Q: What surface of the target does the binder cover?

A: The target comes from a Caballeronia PAS/PAC sensor hybrid histidine kinase. The binder, a nanobody, covers one helix face, the start of another helix and the adjoining loops. All structures and binding effects here are computed, not measured.

Q: These are the sequences, each numbered sequentially rather than by an antibody scheme.

Target: MVRVLVVDDEPAIADSLSIILKDAGYEVASAADGRSALAMATEWRPDIILSDLTMPRMGGEELLRRLKRTHALAHVPMIAMSALAPRAGLGFAGFLQKPFSILAMLKLIKKTAS

Starting nanobody: QVQLQESGGGLVQPGGSLRLSCAASGTDISLSIMGWYRQAPGKERELVASIFGFGYTKYAESVEGRFTISRDNVKNTLYLQMNSLKPEDTAMYYCRDFLSESWGQGTQVTVSS

In silico complex, binder last:
């Protein structure tokens, strides 16, 4: 079962996305910021990370940098959720531009998992 | 561009009912995460109810059993049926489209004898 880590500092969003992904057949965990996400990823070993870019303490770009420096996590694809496209060349596996639909999210995660 | 417009607020006695509406444009609410928030004077805005996916709903504990969130996908309109209203339900009520981070202007609900 594919493991998705959802990273968003808004609990209502993280909870709703988690329910949608579980209903779609994924195993899901969530974290409220990049620091907690890195700790969770190290322990739980997700197959995909879906993360908001703007978060307190550690944002999504710094999270990506930290993941790439960690041998066990360097190959985990990370999809960004953001109003603006991340800078090119940072290494995000995909990008969901806000506003996005649940269908677009599910399609991108399925594509990324294959 | 996402636009959200609430209506249906008003003054009601304790125990009464109101139905709030939120007309949406620029987004398909059936493909988003939609919710109602409220804000009483001096308090933070709090999530009251949300609807998403294939009709999953969530409620704040303080309103569960009394409020019902629903949507009409043809009219692209979100609803909040509020029954058994209490003075502590008095607040400005806001519609939100979570995935666009858009808010409506709000509609006032006042529960007072």
């Amino acid at each position: 079962m594919v493991r998705v880590l959802v990273v968003d500092d808004e609990p209502a969003i993280a909870d709703s996305l988690s329910i949608i992904l579980k209903d779609a057949g994924y195993e899901v965990a969530s974290a409220a910021d990049g620091r907690s996400a890195l700790a969770m990823a190290t322990e739980w070993r997700p197959d995909i990370i879906l993360s908001d870019l703007t978060m307190p303490r550690m944002g999504g770009e710094e999270l990506l940098r930290r993941l790439k420096r960690t041998h066990a996590l360097a190959h985990v694809p990370m999809i960004a959720m953001s109003a603006l496209a991340p800078r090119a060349g940072l290494g995000f596996a995909g990008f969901l531009q806000k506003p996005f639909s649940i269908l677009a999210m599910l399609k991108l995660i399925k594509k990324t998992a294959s | 561009q996402v636009q959200l417009q609430e209506s249906g607020g008003g003054l009601v006695q304790p125990g009464g009912s109101l139905r709030l509406s939120c007309a949406a444009s620029g987004t398909d609410i059936s493909l988003s995460i939609m919710g109602w928030y409220r804000q009483a004077p001096g308090k933070e805005r709090e999530l009251v109810a949300s609807i998403f996916g294939f009709g999953y709903t969530k409620y704040a504990e303080s309103v569960e059993g009394r409020f019902t969130i629903s949507r009409d996908n043809v009219k692209n309109t979100l609803y909040l049926q509020m029954n058994s209203l209490k003075p502590e339900d008095t607040a400005m009520y806001y519609c939100r489209d979570f995935l666009s981070e858009s808010w409506g202007q709000g509609t006032q609900v006042t529960v007072s004898s």

In CDR2, binder Gly53 grazes target Ile20 and Ile102. How does histidine in place of Gly53 change binding?

A: It erodes predicted binding, and no reliable pose emerges. The contacts don't show why. The starting design stays.

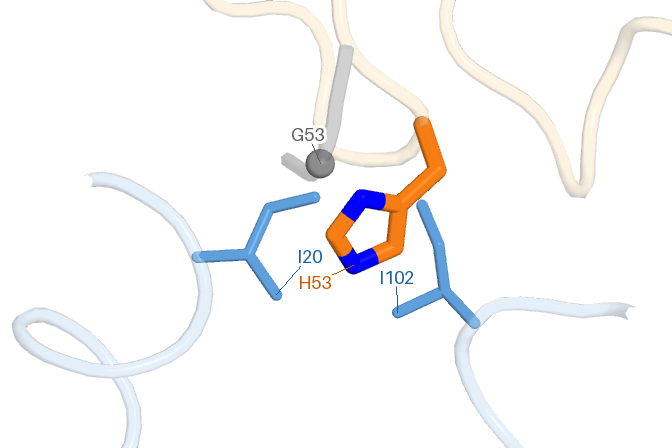
Histidine in place of Gly53 near target Ile20 and Ile102, with old side chains gray, new ones orange and target residues blue. The close-ups each come from a single predicted structure, whose polar contacts are dashed; the description keeps to bonds found in a majority of the models.

Q: In CDR1, binder Ile33 rests on target Ser16, Leu17 and Ile20. Is affinity likely to rise or fall with lysine in place of Ile33 and phenylalanine in place of Gly53?

A: It is predicted to fall sharply, with no dependable pose. Burying a charge against hydrophobic residues may be costly, though either swap could be responsible.

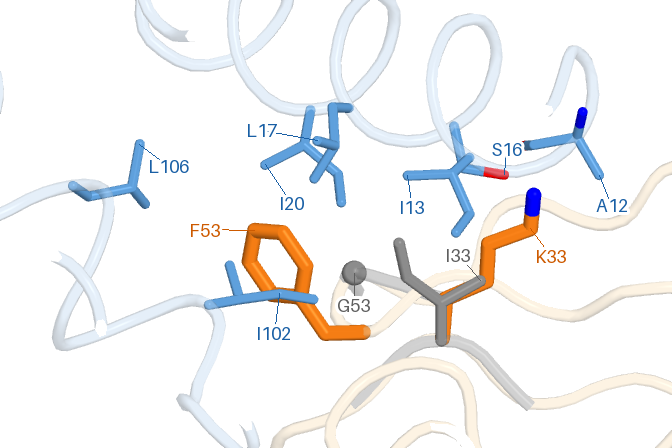
Lysine at 33 and phenylalanine at 53, overlaid on the earlier pose near target Leu17, Ile20 and Ile102.

Q: Binder Lys58 forms a salt bridge with target Asp15, and CDR3's Leu99 touches target Phe100. What do proline in place of Lys58 and tyrosine in place of Leu99 do?

A: They greatly weaken predicted binding, leaving the pose uncertain. Proline cannot make that salt bridge, and tyrosine may be too bulky.

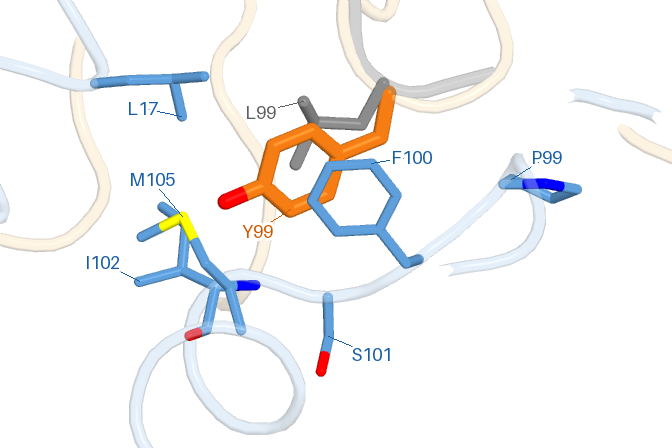
Tyrosine at 99, overlaid on the earlier pose near target Leu17, Phe100 and Ile102.

Q: At those same binder sites, what happens with histidine in place of Gly53 and phenylalanine in place of Leu99?

A: Predicted binding decreases steeply, again without a trustworthy pose. Histidine alone costs less, which suggests that a ring fits poorly at 99.

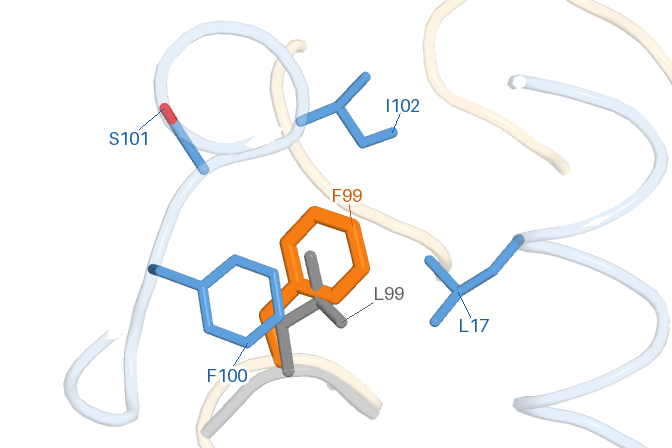
Phenylalanine at 99, overlaid on the earlier pose near target Leu17, Phe100 and Ile102.

Q: Binder Leu31 touches target Ser101 and shares a backbone hydrogen bond with Ile102. Binder Glu101 pairs with target Lys98 but lies near the like-charged Glu10. Is a variant with glutamate in place of Leu31 and aspartate in place of Glu101 worse?

A: No, it is predicted to be far better, and becomes the best design so far. Glu31 keeps leucine's contacts and adds a hydrogen bond to the target's Leu103 backbone, plausibly because acids suit the exposed amides at a helix's start. Binder Asp101 makes no lasting contact, giving up both the salt bridge and the repulsion. Either swap could contribute.

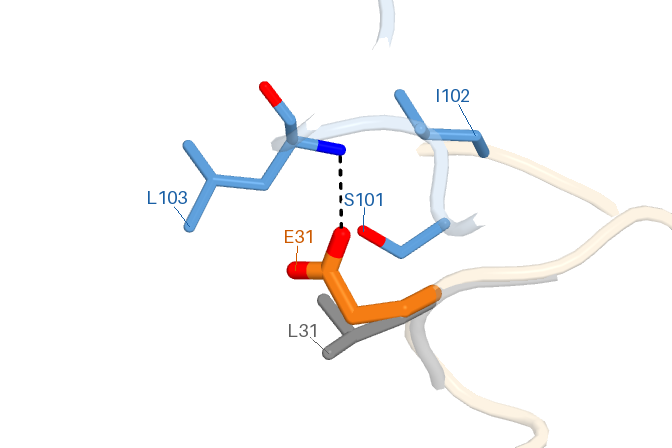
Glutamate in place of Leu31 beside target Ser101, Ile102 and Leu103.

Q: Binder Ser100 lies against target Pro99. Do histidine in place of Ser100 and methionine in place of the uncommitted Asp101 improve recognition?

A: No, modelled recognition worsens greatly, and no clear pose remains. Histidine may crowd the target's proline, but the swaps aren't separated.

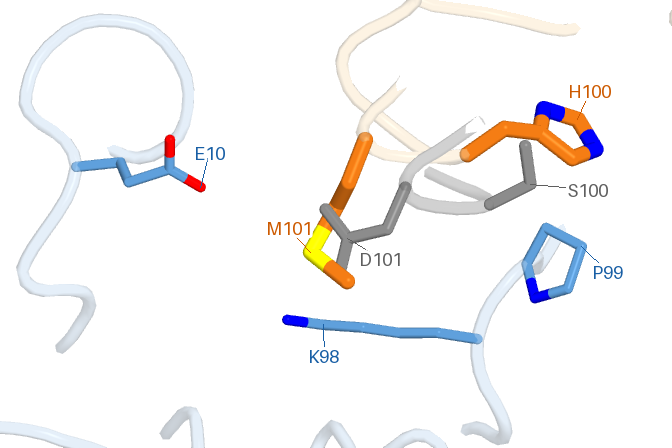
Histidine at 100 and methionine at 101 near target Glu10, Lys98 and Pro99.

Q: How do alanine in place of Ser100 and proline in place of Asp101 change binding?

A: They boost predicted binding, and both carry forward. Binder Ala100 only brushes target Lys98 and Pro99, while Pro101 settles against target Ala83 and Lys98 and may stiffen CDR3. The gain comes although Glu31 loses its contacts with target Ser101 and Leu103, and binder Tyr56 its hydrogen bond to Asp23.

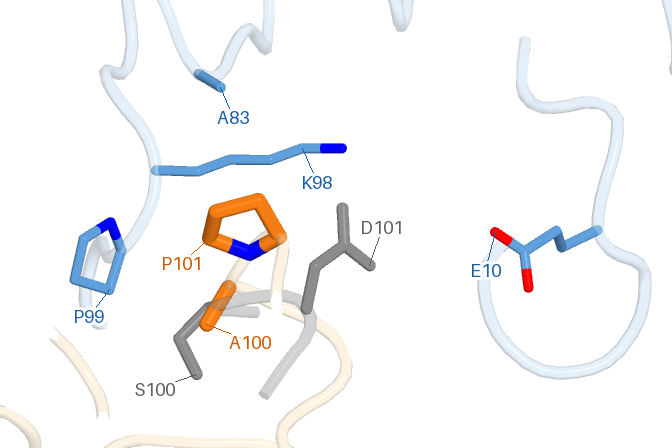
Alanine at 100 and proline at 101 near target Ala83, Lys98 and Pro99.

Q: Binder Tyr56 touches target Ile19, Arg96 pairs with target Glu10, and Leu99 packs and hydrogen-bonds with target Phe100. Is affinity gained or lost with methionine in place of Tyr56, histidine in place of Arg96 and tyrosine in place of Leu99?

A: A large loss is predicted, with no credible pose. Shorter, mostly neutral histidine probably cannot hold the salt bridge, and a ring at 99 is again suspect.

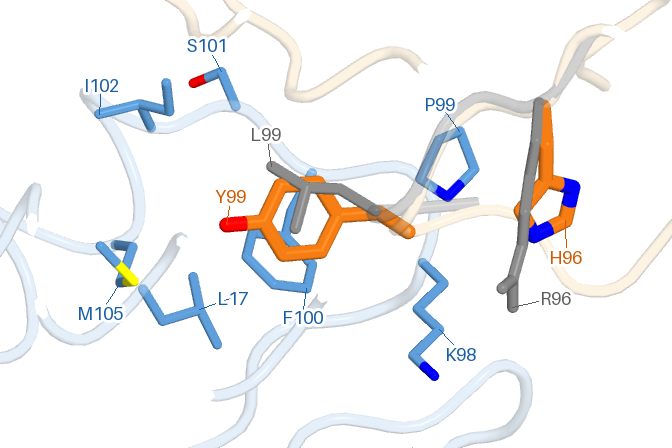
Histidine at 96 and tyrosine at 99, overlaid on the earlier pose near target Lys98, Pro99 and Phe100.

Q: Binder Gly26 skims target Pro99, and Ile33 still lies on Ser16, Leu17 and Ile20. What do alanine in place of Gly26 and proline in place of Ile33 do?

A: They weaken computed binding severely, and the pose is unresolved. Proline may shorten the hydrophobic reach and distort the backbone, though alanine could share the blame.

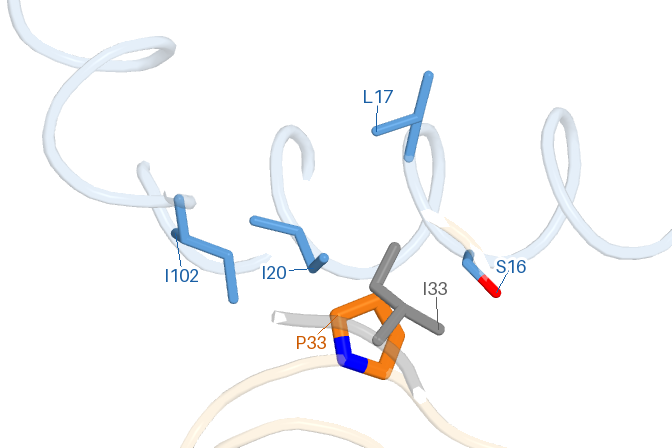
Proline in place of Ile33 near target Ser16, Leu17, Ile20 and Ile102.

Q: Binder Gly53 now grazes only target Ile102. What happens with histidine in place of Gly53 in this background?

A: Predicted binding increases, giving a new best design so far. His53 packs against target Ile20 and Ile102. Binder Ile33 and Leu99 also reach Ile102, although Ile33 leaves Leu17 and Tyr56 leaves Ile19. Since the same swap hurts the starting design, the changes at 31, 100 and 101 presumably let the ring fit.

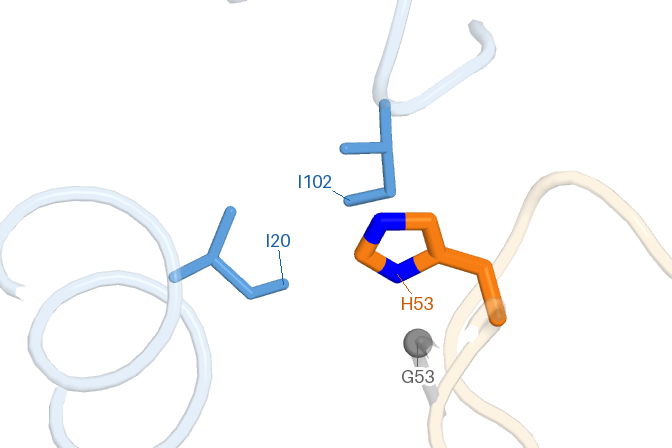
Histidine in place of Gly53 beside target Ile20 and Ile102.

Q: Here binder Lys58 just brushes target Ile19. Is the variant with tryptophan in place of Lys58 worse?

A: Yes, far worse by prediction. Tryptophan finds no stable contact. Losing so faint a touch hardly explains this, though the charge near target Asp15 may matter.

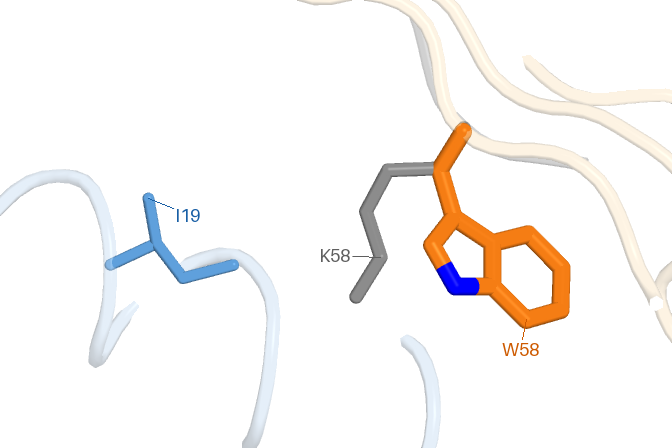
Tryptophan in place of Lys58 near target Ile19.

Q: Binder Glu31 meets target Ser101 and Ile102, Phe52 covers Ser16, Ile19 and Ile20, and Phe98 covers Ala12, Ile13 and Ser16. Do aspartate in place of Glu31, leucine in place of Phe52 and aspartate in place of Phe98 improve recognition?

A: Yes, predicted recognition improves, and all three are kept. Asp31 hydrogen-bonds to target Ser101 and the backbone of Ile102 and Leu103, apparently capping that helix. Leu52 keeps phenylalanine's contacts, while Asp98 touches only Ile13. Binder Ile33 regains Leu17, Leu47 reaches Ala12 and Phe54 reaches Ile20, though Pro101 leaves Ala83. Smaller side chains may allow closer seating, but no single swap can be credited.

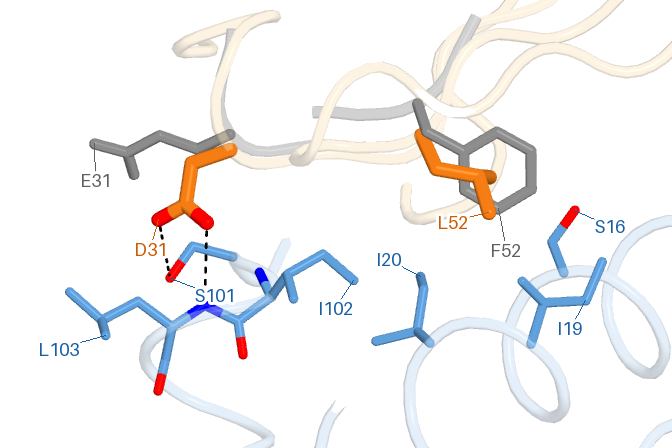
Aspartate at 31 and leucine at 52, with target Ser16, Ile19, Ile20 and Ser101 to Leu103.

Q: Binder Ile33 now spans target Ser16, Leu17, Ile20 and Ile102, Ser50 grazes Ser16, and Tyr56 touches Ile19. How do valine in place of Ile33, tyrosine in place of Ser50 and tryptophan in place of Tyr56 change binding?

A: They erode predicted binding heavily. Tyr50 touches target Ser16 and hydrogen-bonds to Asp15, and Trp56 keeps Ile19, but Val33 retains only Ser16. Binder Phe54 loses Ile20, and Lys58 loses hydrogen bonds to Ala12 and Ser16. The new bond probably cannot repay these losses.

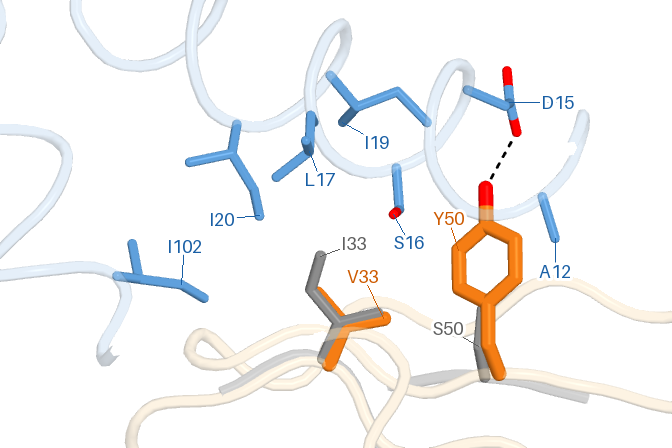
Valine at 33 and tyrosine at 50 near target Asp15, Ser16, Leu17 and Ile20.

Q: Binder Leu52 covers target Ser16, Ile19 and Ile20, Arg96 pairs with Glu10, and Asp98 touches Ile13. Does affinity rise or fall with arginine in place of Leu52, tyrosine in place of Arg96 and asparagine in place of Asp98?

A: It is expected to fall steeply, and no convincing pose appears. Likely causes are a charge on a hydrophobic patch and the loss of the Glu10 salt bridge.

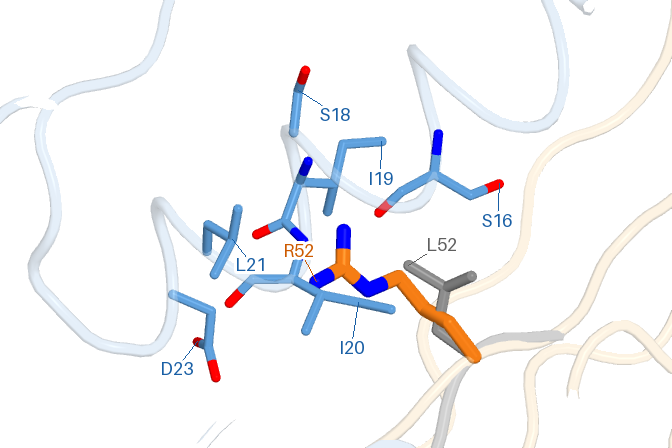
Arginine at 52, overlaid on the earlier pose near target Ser16, Ile19 and Ile20.

Q: Binder Ala100 lightly touches target Pro99. What does arginine in place of Ala100 do?

A: It greatly weakens predicted binding. Arginine packs against Pro99, but binder Leu47 and Lys58 both lose target Ala12. The long side chain may tilt the nanobody.

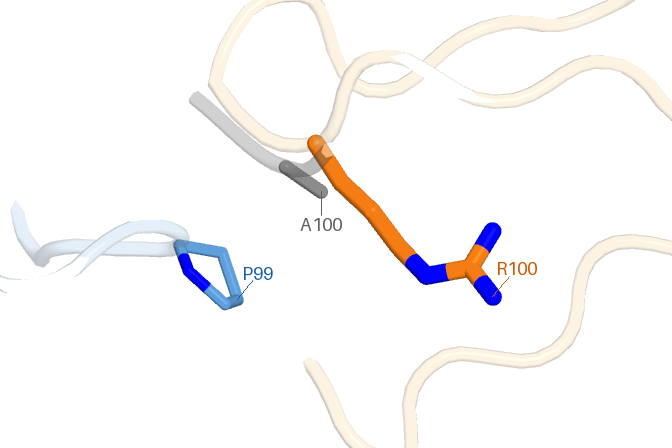
Arginine in place of Ala100 beside target Pro99.

Q: What happens with leucine in place of Ile33, which contacts target Ser16, Leu17, Ile20 and Ile102?

A: Predicted binding decreases. Leucine keeps only Ser16. The two are equally large and similarly hydrophobic, so isoleucine's shape seems to matter.

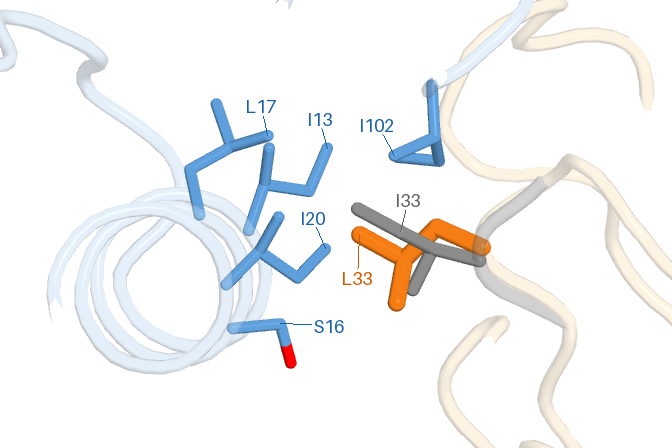
Leucine in place of Ile33 near target Ser16, Leu17, Ile20 and Ile102.

Q: Binder Asp31 bonds with target Ser101 through Leu103, and Leu52 covers Ser16, Ile19 and Ile20. Is a variant with glutamine in place of Asp31 and phenylalanine in place of Leu52 worse?

A: Yes, it is predicted to be much worse. Gln31 keeps only the backbone bond to target Ile102, while Phe52 matches leucine's contacts. Binder Pro101 gains Ile13, but Ile33 loses Leu17 and Ile102, and Leu47 loses Ala12. Losing the helix cap is a plausible cause, though phenylalanine's bulk may contribute.

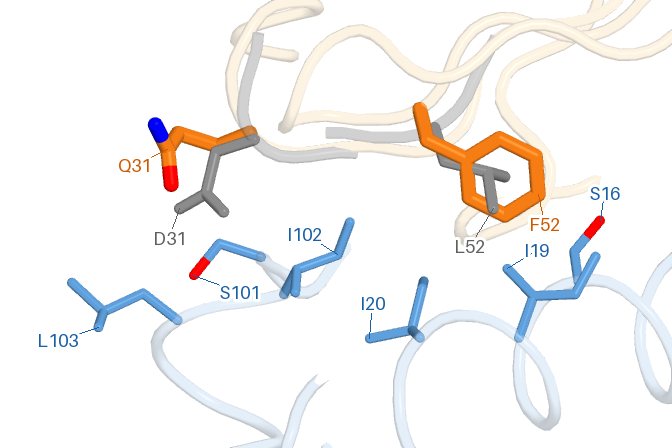
Glutamine at 31 and phenylalanine at 52, with target Ser16, Ile19, Ile20 and Ser101 to Leu103.

Q: Binder Asp98 touches target Ile13, and Ala100 skims Pro99. Do tyrosine in place of Asp98 and glycine in place of Ala100 improve recognition?

A: No, computed recognition worsens greatly. Tyr98 covers target Ala12 and Ile13, and Gly100 brushes Lys98 and Pro99. However, binder Ile33 loses Leu17, and Leu47 and Lys58 lose Ala12. The ring may displace them, or glycine may loosen the loop.

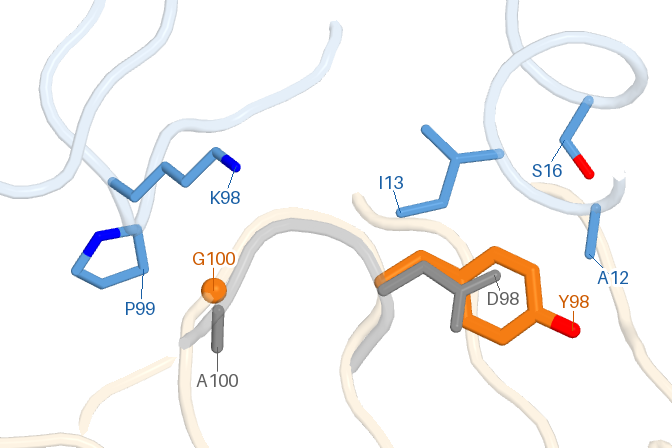
Tyrosine at 98 and glycine at 100 near target Ala12, Ile13, Lys98 and Pro99.

Q: Which design is best overall?

A: The one carrying Asp31, Leu52, His53, Asp98, Ala100 and Pro101. It is predicted to bind far better than the start, with a confidently modelled interface.

Final nanobody: QVQLQESGGGLVQPGGSLRLSCAASGTDISDSIMGWYRQAPGKERELVASILHFGYTKYAESVEGRFTISRDNVKNTLYLQMNSLKPEDTAMYYCRDDLAPSWGQGTQVTVSS

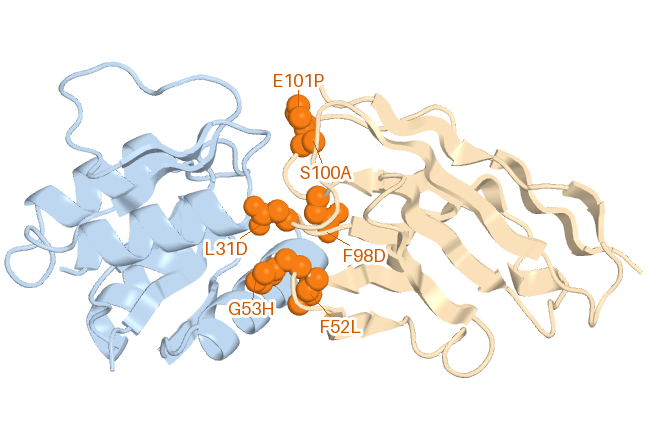
The final complex, with the target pale blue, the binder pale orange and changed side chains as orange spheres.

Q: What does this target want from a binder?

A: The predictions favor close-fitting packing over target Leu17, Ile19, Ile20 and Ile102. Binder position 33 prefers isoleucine, supported by leucines at 52 and 99, Phe54, Tyr56 and, in a suitable background, His53. Polar anchors surround this core: a short acid at 31 for the helix beginning at target Ile102, Lys58 for target Asp15, and Arg96 for target Glu10. In CDR3, the favored design has compact residues at 98, 100 and 101.

The predictions discourage replacing Ile33, Lys58 or Arg96, and putting rings at 99 or bulk at 100. Positive charges at 33 or 52 also look unfavorable, though much of this evidence comes from combined swaps.